On replication factor A protein 3 from Chlorellaceae, the surface covered by this nanobody spans a short helical stretch, several strands and the adjoining loops. It mixes nonpolar side chains with acidic and other polar groups.

Target sequence: MQGINISAPAPRVNFELLGQHIGKRVRLVGKVEGVQGNSLQLRAADDGIVTVALRGAAPSDLFIEVEGTVDSPTALREESSTGFGSNFDMANYNELCKLSHGEFRPLFV

Starting nanobody: QVQLQESGGGLVQAGGSLRLSCAASGSIYGKYYMTWYRQAPGKQREWVATMKDANTKWYASSVEGRFTLSRDNAKNTVYLQMNSLKPEDTAVYYCNLKTRRGIYWGQGTQVTVSS

Predicted complex (target, then binder):
């Protein structure tokens, strides 16, 4: 059945899913592990290191969500970000990412 | 501590082939992602190809069908076979290794494709 073509919000992903979204906008939560110049190293919920090309200033929060375009299977270009402070349930987030990209994907997009 | 060394670059005529190598020295534990980037003078660094394992590889659209990744786990080396080379493939090619413990870069190897 062909449905109405409506733009969906950017899907939430973890590190292992970036390769399926090259060139597309995604949302990814991670722990800040370093900043070098305009490059942020963000530890995703499934423990991969994502290189984030920062749009502007480095983040001040330990946990952030980055929304941006996937440049490669391991790299993301920031378009916006939201801080979550110093406490965030990464294990629960990882399980949500797995569910949203399995049989329950239509419920999470 | 991991060090990366690219090799196999050089001058080649358009339509020719080259094989680049990225050899890792030091201890690498667990899964890793090996990525090739390239940078032409005055241009931004461009993603070329990424390998997670023998069955999981990604290529930029500009090189898909022409470039092929492979690896030799005993030598901790990833290869980029570049066929049907074009002048626009001229660049310094860099390898990048991402592991759970860190991110490592090589120093680059020049590839020059003449018309």
């Amino acid at each position: 059945m062909q449905g109405i073509n409506i733009s969906a919000p950017a899907p939430r992903v973890n590190f292992e899913l970036l390769g399926q979204h090259i060139g597309k906008r995604v949302r990814l939560v991670g722990k800040v592990e370093g900043v070098q110049g305009n490059s942020l190293q963000l530890r995703a919920a499934d423990d991969g290191i994502v290189t984030v090309a920062l749009r502007g200033a480095a983040p001040s929060d330990l946990f952030i969500e980055v929304e941006g375009t996937v440049d490669s299977p391991t790299a993301l270009r920031e378009e916006s970000s939201t801080g979550f402070g110093s406490n965030f349930d990464m294990a629960n987030y990882n399980e949500l990412c797995k569910l949203s990209h399995g049989e329950f994907r239509p419920l999470f997009v | 501590q991991v060090q990366l060394q690219e090799s196999g670059g050089g001058l080649v005529q358009a339509g020719g082939s080259l094989r680049l190598s990225c050899a890792a020295s030091g201890s690498i534990y667990g899964k890793y992602y090996m990525t090739w980037y390239r940078q032409a003078p005055g241009k931004q660094r461009e993603w070329v190809a990424t390998m997670k394992d023998a069955n999981t590889k990604w290529y930029a659209s500009s090189v898909e069908g022409r470039f092929t990744l492979s690896r030799d786990n005993a030598k901790n080396t990833v290869y980029l076979q570049m066929n049907s080379l074009k002048p626009e493939d001229t660049a310094v090619y860099y390898c990048n290794l991402k592991t759970r413990r860190g991110i490592y870069w090589g120093q680059g190897t020049q590839v020059t494709v003449s018309s």

Every structure and outcome described here is a prediction, and none rests on a binding measurement. Residues are numbered sequentially along each chain, not by an antibody scheme. All swaps are in the nanobody, and each mutant is built on and compared with the template, the best design up to that point.

What happens when Tyr33Leu in CDR1 is paired with Gly102Ser in CDR3? Tyr33 rests against the target's Phe15 and Thr74, while Gly102 only grazes its Ile49. The mutant comes out far behind in the prediction, with no dependable placement on the target. Leucine may be a poor substitute for the broad aromatic ring, though the serine could also be responsible.

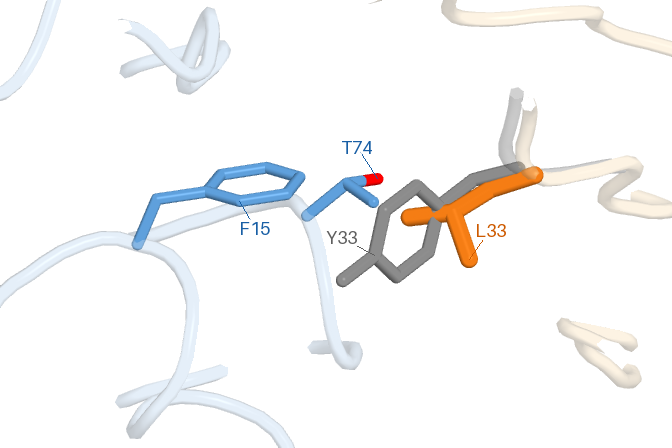
Tyr33Leu, with the old side chain in gray, the new one in orange, and target residues Phe15 and Thr74 in blue. These views use one predicted model apiece and draw its polar contacts as dashes; the text counts only contacts that most of the models share.

How does Arg100Asn fare? In CDR3, Arg100 lies against the target's Asp47 in a salt bridge, and its backbone hydrogen-bonds to the target's Arg43. The ranking hardly moves, and the template stays. Asparagine keeps the backbone bond and meets Asp47 with packing and a hydrogen bond, which suggests that a neutral polar group can stand in for the charge.

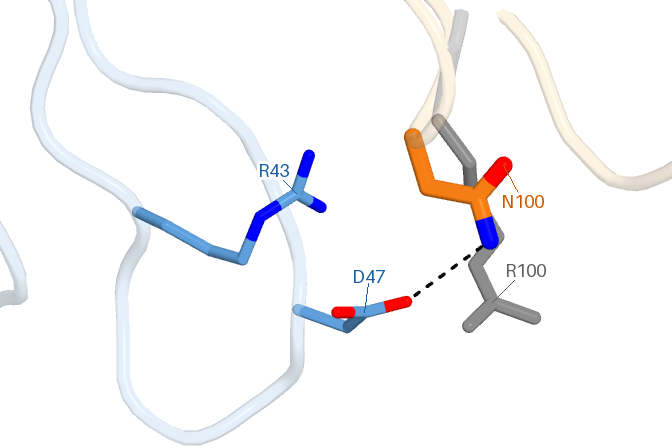
Arg100Asn beside the target's Arg43 and Asp47.

What about Tyr33Asn, Lys98Leu and Arg100Tyr together? Tyr33 touches the target's Phe15 and Thr74, Lys98 in CDR3 hydrogen-bonds to its Thr51 and Thr74, and Arg100 engages its Arg43 and Asp47. This mutant ranks worse. Asn33 now bonds to the backbone of the target's Ile49, Leu98 meets its Ile49 and Val50, and Tyr100 lies against its Arg43 and Ile49. CDR3 picks up new backbone bonds, but the nanobody's Trp58 loses the target's Gly19 and Ile22. The binder appears to shift, gaining less than it gives up.

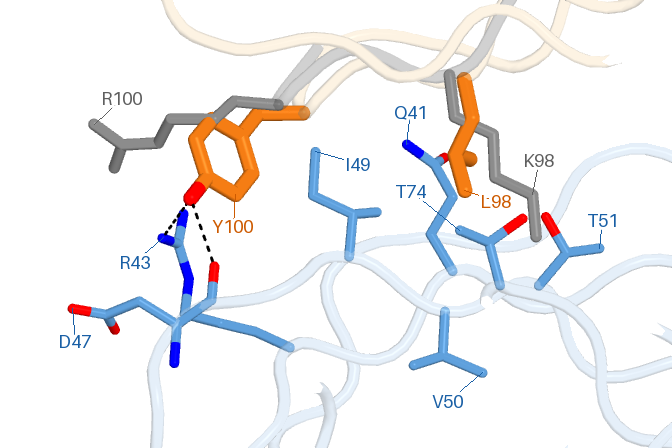
Lys98Leu and Arg100Tyr near target residues including Arg43, Asp47, Ile49 and Val50, with the old binder laid onto the new pose.

What does Thr50Met do in CDR2, where threonine sits against the target's Pro73? The modelled interaction gets much weaker, and no reliable arrangement of the complex emerges. The nanobody's Trp47 and Trp58 also touch that proline, so a likely explanation is that a long methionine lacks room where a short side chain fits.

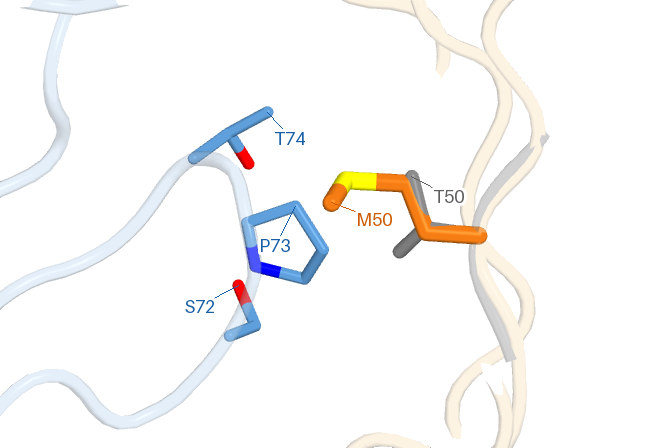
Thr50Met with the target's Ser72, Pro73 and Thr74, the mutant laid onto the earlier design's pose.

Do Asp53Ser and Asn55Gly make a difference, given that neither CDR2 residue has a lasting contact with the target? They do: the mutant comes out ahead in the prediction and becomes the template. The new residues make no steady contact either, but the nanobody's Lys31 and Lys52 gain salt bridges to the target's Glu16, and Lys98 gains a bond to the target backbone at Ile49. Removing a negative charge may free the nearby lysines, or glycine may let the loop settle differently; the pair does not separate these ideas.

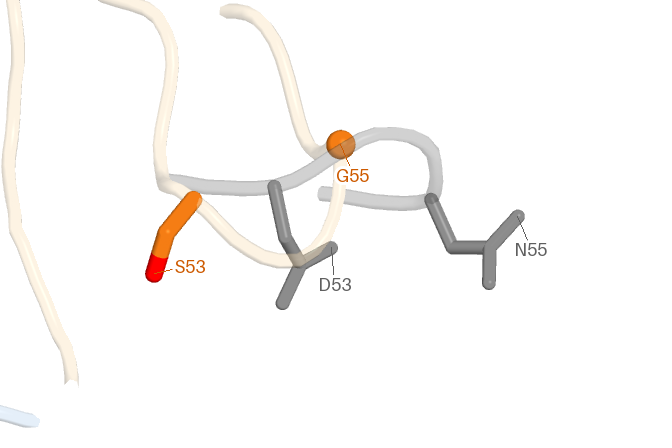
Asp53Ser and Asn55Gly, with no target residue near enough to draw.

On this template, what is the effect of Arg100Asn? Arginine still has its salt bridge to the target's Asp47 and its backbone bond to the target's Arg43. The two designs rank about level, so the swap is not kept. Asparagine preserves the backbone bond and hydrogen-bonds to Asp47, again implying that the salt bridge is dispensable.

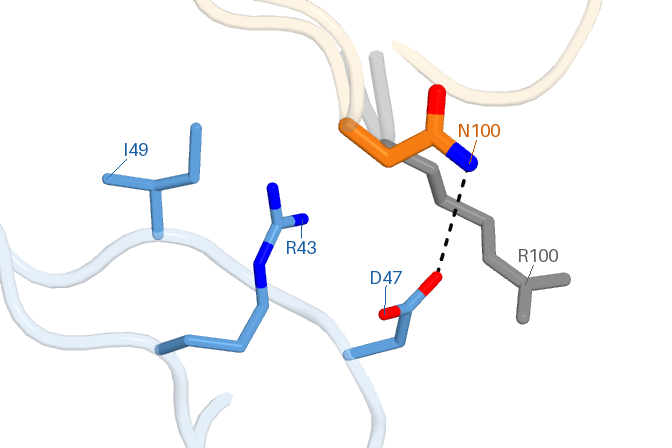
Arg100Asn with the target's Arg43, Asp47 and Ile49.

How does the interface respond to Tyr33Thr, Thr50Met and Trp58Arg? All three original residues touch the target's Pro73, and Trp58 in CDR2 also covers its Gly19 and Ile22 and bonds to the Gly19 backbone. The mutant ranks far worse and cannot be placed with confidence. Thr50Met is damaging even alone, so any further cost of losing the aromatic rings is unclear.

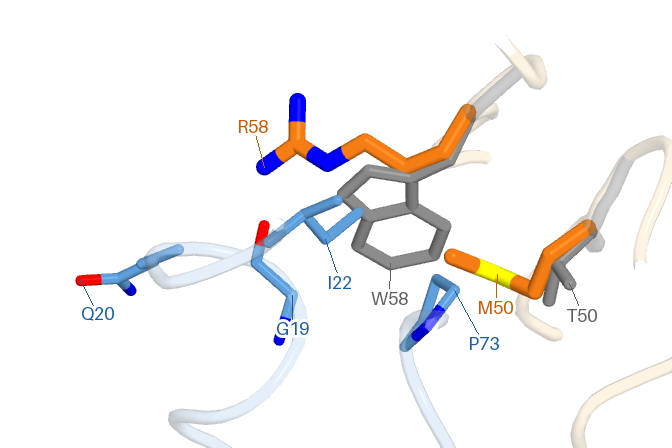
Trp58Arg and Thr50Met by the target's Gly19, Gln20, Ile22 and Pro73, the mutant laid onto the earlier design's pose.

What follows from Thr50Gln, Lys98His and Gly102Ala? Thr50 meets the target's Pro73, Lys98 bonds to its Ile49, Thr51 and Thr74, and Gly102 brushes its Ile49. The prediction puts this mutant far behind, leaving its position uncertain. Another long side chain at position 50 fits the idea of crowding, although the CDR3 swaps may contribute.

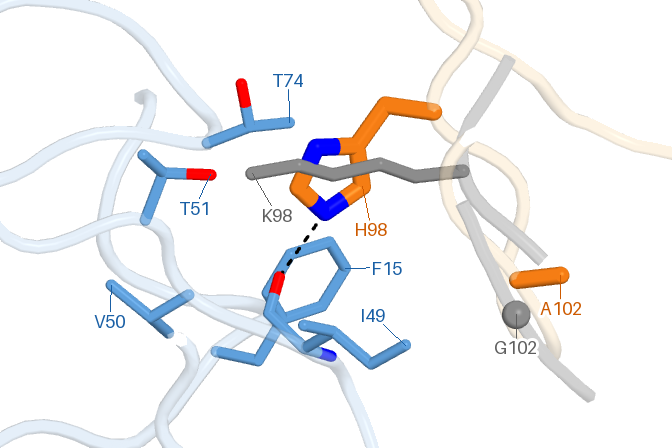
Lys98His and Gly102Ala with the target's Phe15, Ile49, Val50, Thr51 and Thr74.

Does Lys31Arg matter in CDR1, where lysine forms a salt bridge with the target's Glu16? The modelled interaction is essentially unchanged, and the template stands. Arginine keeps the bridge, lies against Glu16 and reaches the target backbone at Asp46 with a hydrogen bond. Added contacts evidently need not lift the ranking.

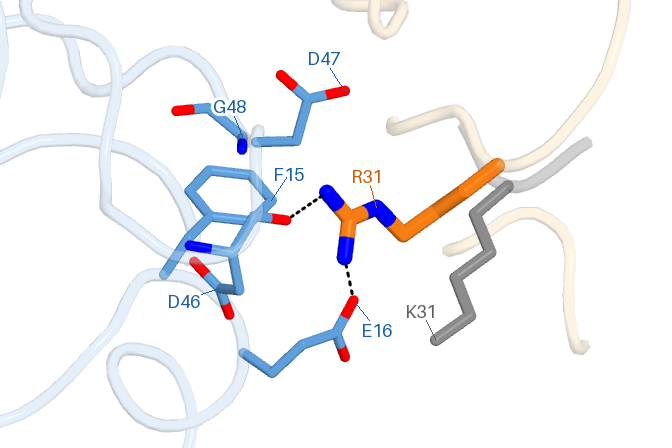
Lys31Arg among the target's Phe15, Glu16, Asp46, Asp47 and Gly48.

How does Ile103Phe compare, when the CDR3 isoleucine nestles against the target's Gln41 and Ile49? It ranks worse. Phenylalanine retains Gln41 but loses Ile49, so a flat ring probably fits this strand surface less well than a branched aliphatic side chain.

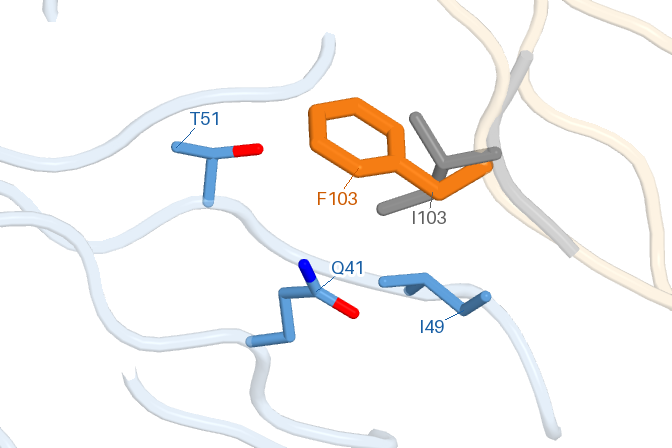
Ile103Phe next to the target's Gln41, Ile49 and Thr51.

What if Tyr33Ile is combined with Ile103Leu? In this template Tyr33 spans the target's Phe15, Pro73 and Thr74, and Ile103 meets its Gln41 and Ile49. The modelled interaction gets far weaker, with no trustworthy geometry to inspect. Both replacements are hydrophobic, which suggests that shape matters at one or both sites.

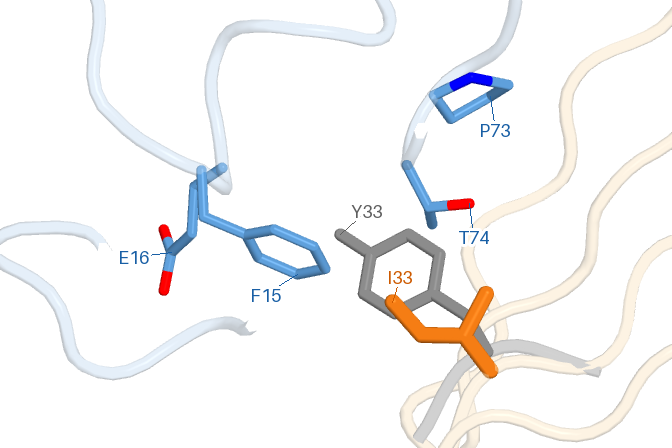
Tyr33Ile with the target's Phe15, Glu16, Pro73 and Thr74.

Where do Lys31Arg, Ala54Asp and Arg100Asn lead as a set? Lys31 pairs with the target's Glu16, Ala54 in CDR2 has no steady partner, and Arg100 engages the target's Arg43 and Asp47. The mutant ranks better, and all three swaps enter the template. Arg31 bridges to Glu16, rests against it and the target's Phe15, and bonds to the target backbone at Asp46. Asn100 keeps the Arg43 bond and the Asp47 packing, while Asp54 finds no lasting contact. Since the other two swaps are each neutral alone, the gain may come from Asp54 or from the combination; the contacts do not settle it.

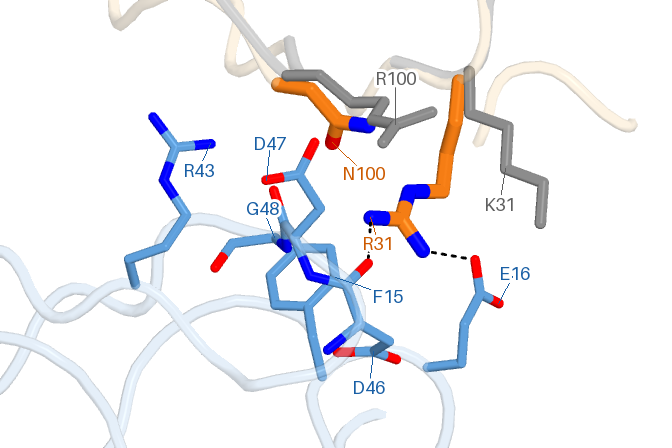
Lys31Arg and Arg100Asn with target residues including Phe15, Glu16, Arg43, Asp46 and Asp47.

What comes of Lys98Pro, Asn100Gly and Ile103Val, all in CDR3? Lys98 bonds to the target's Ile49, Thr51 and Thr74, Asn100 meets its Arg43 and Asp47, and Ile103 covers its Gln41 and Ile49. This mutant falls far behind in the prediction. Pro98 retains only packing against Thr74, Gly100 skims Ile49, and Val103 scarcely reaches Gln41 and Thr51. Losing hydrogen bonds and packing together probably loosens the loop's hold on the strands.

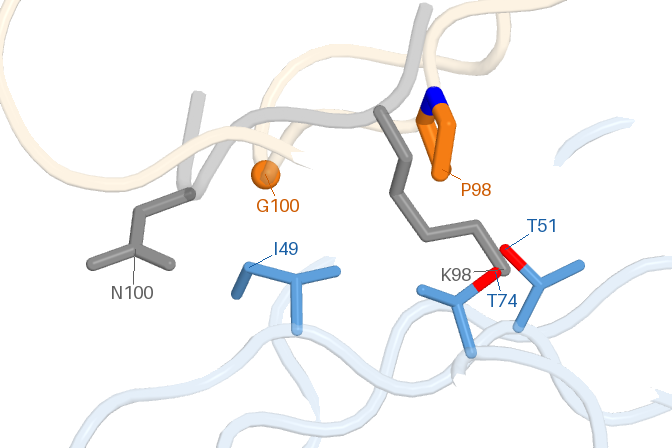
Lys98Pro and Asn100Gly near the target's Ile49, Thr51 and Thr74, with the old binder laid onto the new pose.

How do Arg31Lys, Trp58Ser and Asn100Lys play out? Arg31 touches the target's Phe15, Glu16 and Asp46, Trp58 its Gly19, Ile22 and Pro73, and Asn100 its Arg43 and Asp47. The ranking is far worse, and the nanobody finds no convincing seat. Earlier templates accommodate lysine at 31 and a positive charge at 100, making the loss of tryptophan the likeliest cause, though it is not tested alone.

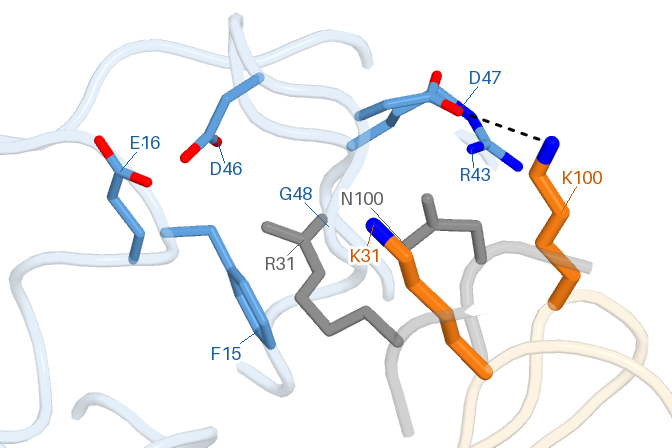
Arg31Lys and Asn100Lys beside target residues including Phe15, Glu16, Arg43, Asp46 and Asp47.

What does Ile103Lys bring to the spot where isoleucine meets the target's Gln41 and Ile49? A much weaker modelled interaction, too uncertain in structure to read contacts from. A flexible, charged side chain is probably a poor partner for the nonpolar Ile49.

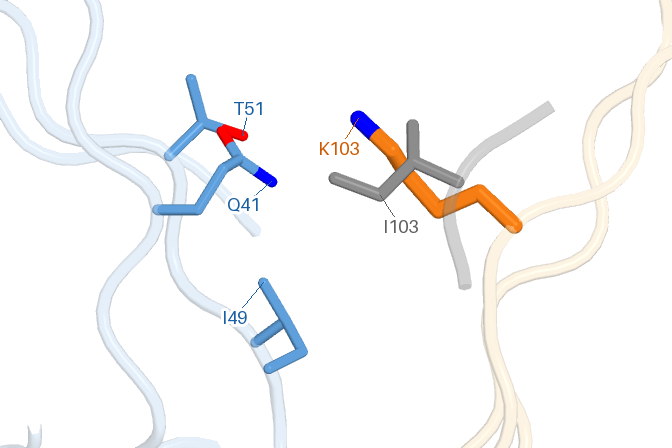
Ile103Lys with the target's Gln41, Ile49 and Thr51.

And what of Lys98Asn? Lysine lies against the target's Ile49 and Thr74, bonds to the backbone of both, and also bonds to the target's Thr51 and Thr74 side chains. The modelled interaction gets stronger, and this mutant becomes the template. Asparagine keeps just the Ile49 backbone bond and the Thr74 packing, so the contacts alone do not explain the gain. One possibility is that a neutral amide costs less to remove from water than a lysine with no acidic partner on the target.

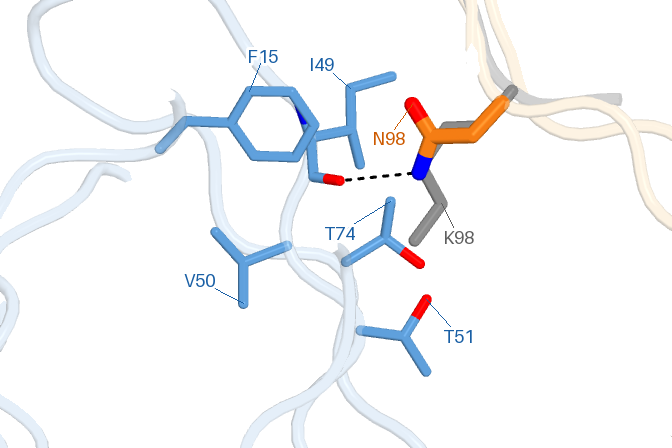
Lys98Asn among the target's Phe15, Ile49, Val50, Thr51 and Thr74.

What happens with Tyr33Arg and Asn98Glu? Tyr33 covers the target's Phe15, Pro73 and Thr74, and Asn98 touches its Ile49 and Thr74. The mutant comes out far behind in the prediction, without a well-defined complex. Both swaps bring charge to an uncharged patch, which may be the trouble, but their effects cannot be separated.

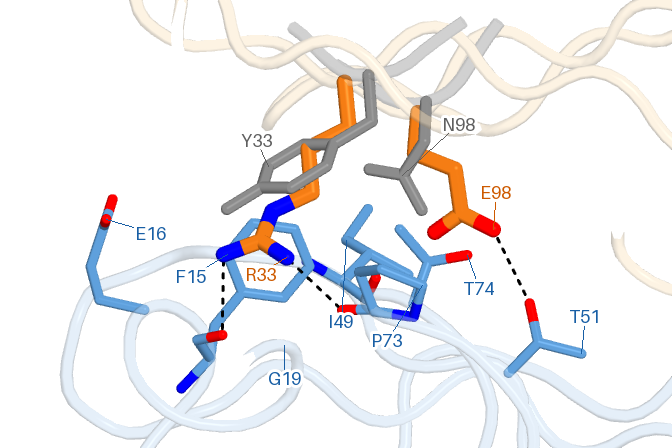
Tyr33Arg and Asn98Glu near target residues including Phe15, Ile49, Pro73 and Thr74.

How much do Asp54Phe, Arg101Thr and Gly102Thr change things? Asp54 has no steady target contact, and Arg101 and Gly102 merely graze the target's Ile49. The mutant ranks worse. The Thr101 backbone gains a bond to the target's Arg43, but the nanobody's Asn100 loses its packing against the target's Asp47. Thr102 still only brushes Ile49, and Phe54 finds no partner. A small rearrangement of CDR3 or the loss of Asp54 could account for the decline.

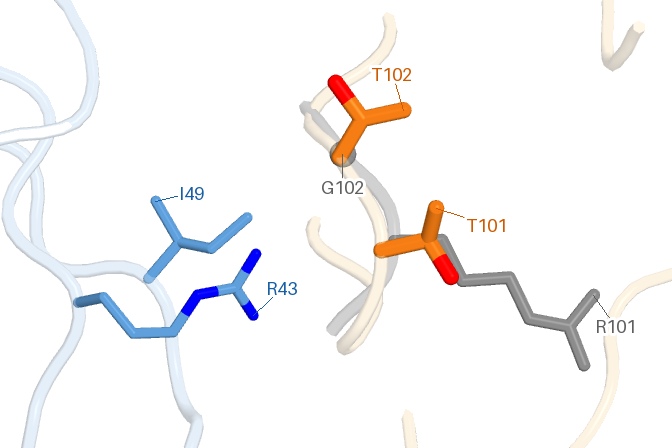
Arg101Thr and Gly102Thr with the target's Arg43 and Ile49.

The best design overall is the template that gains Lys98Asn, which also carries Lys31Arg, Asp53Ser, Ala54Asp, Asn55Gly and Arg100Asn. It ranks far better than the starting nanobody, and its interface is predicted with confidence.

Final sequence: QVQLQESGGGLVQAGGSLRLSCAASGSIYGRYYMTWYRQAPGKQREWVATMKSDGTKWYASSVEGRFTLSRDNAKNTVYLQMNSLKPEDTAVYYCNLNTNRGIYWGQGTQVTVSS

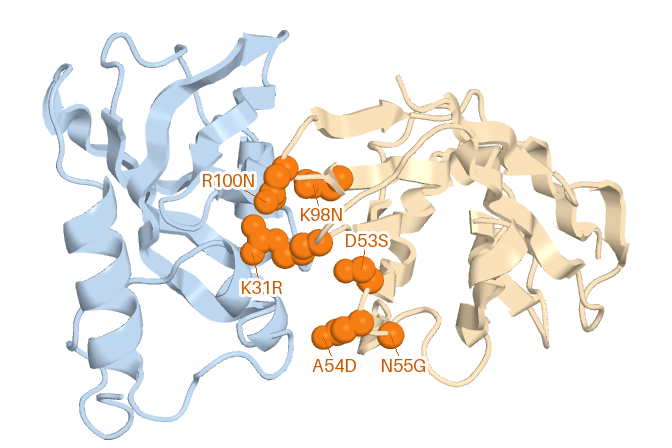
The whole final complex, with the target in pale blue, the nanobody in pale orange and the side chains that differ from the start as orange spheres.

Against this target, the predictions favor an aromatic cluster of the binder's Tyr33, Trp47 and Trp58 over the target's Phe15, Ile22, Pro73 and Thr74, with the binder's short Thr50 beside Pro73. The case for Thr50 rests on an isolated swap, that for Tyr33 and Trp58 on combined swaps, and that for Trp47 on contacts alone. Nearby, positive side chains at binder positions 31 and 52 pair with the target's Glu16, and the favored CDR2 has Ser53, Asp54 and Gly55, whose influence seems indirect.

Along the target's strands, the predictions favor asparagine at binder position 98, bonded to the Ile49 backbone, and isoleucine at 103, against Gln41 and Ile49. Binder position 100 accepts either asparagine or arginine, both of which keep a backbone bond to the target's Arg43. The changes to avoid are a long side chain at 50, phenylalanine or lysine at 103, and combinations that remove the aromatic rings at 33 or 58 or strip CDR3 of its hydrogen bonds.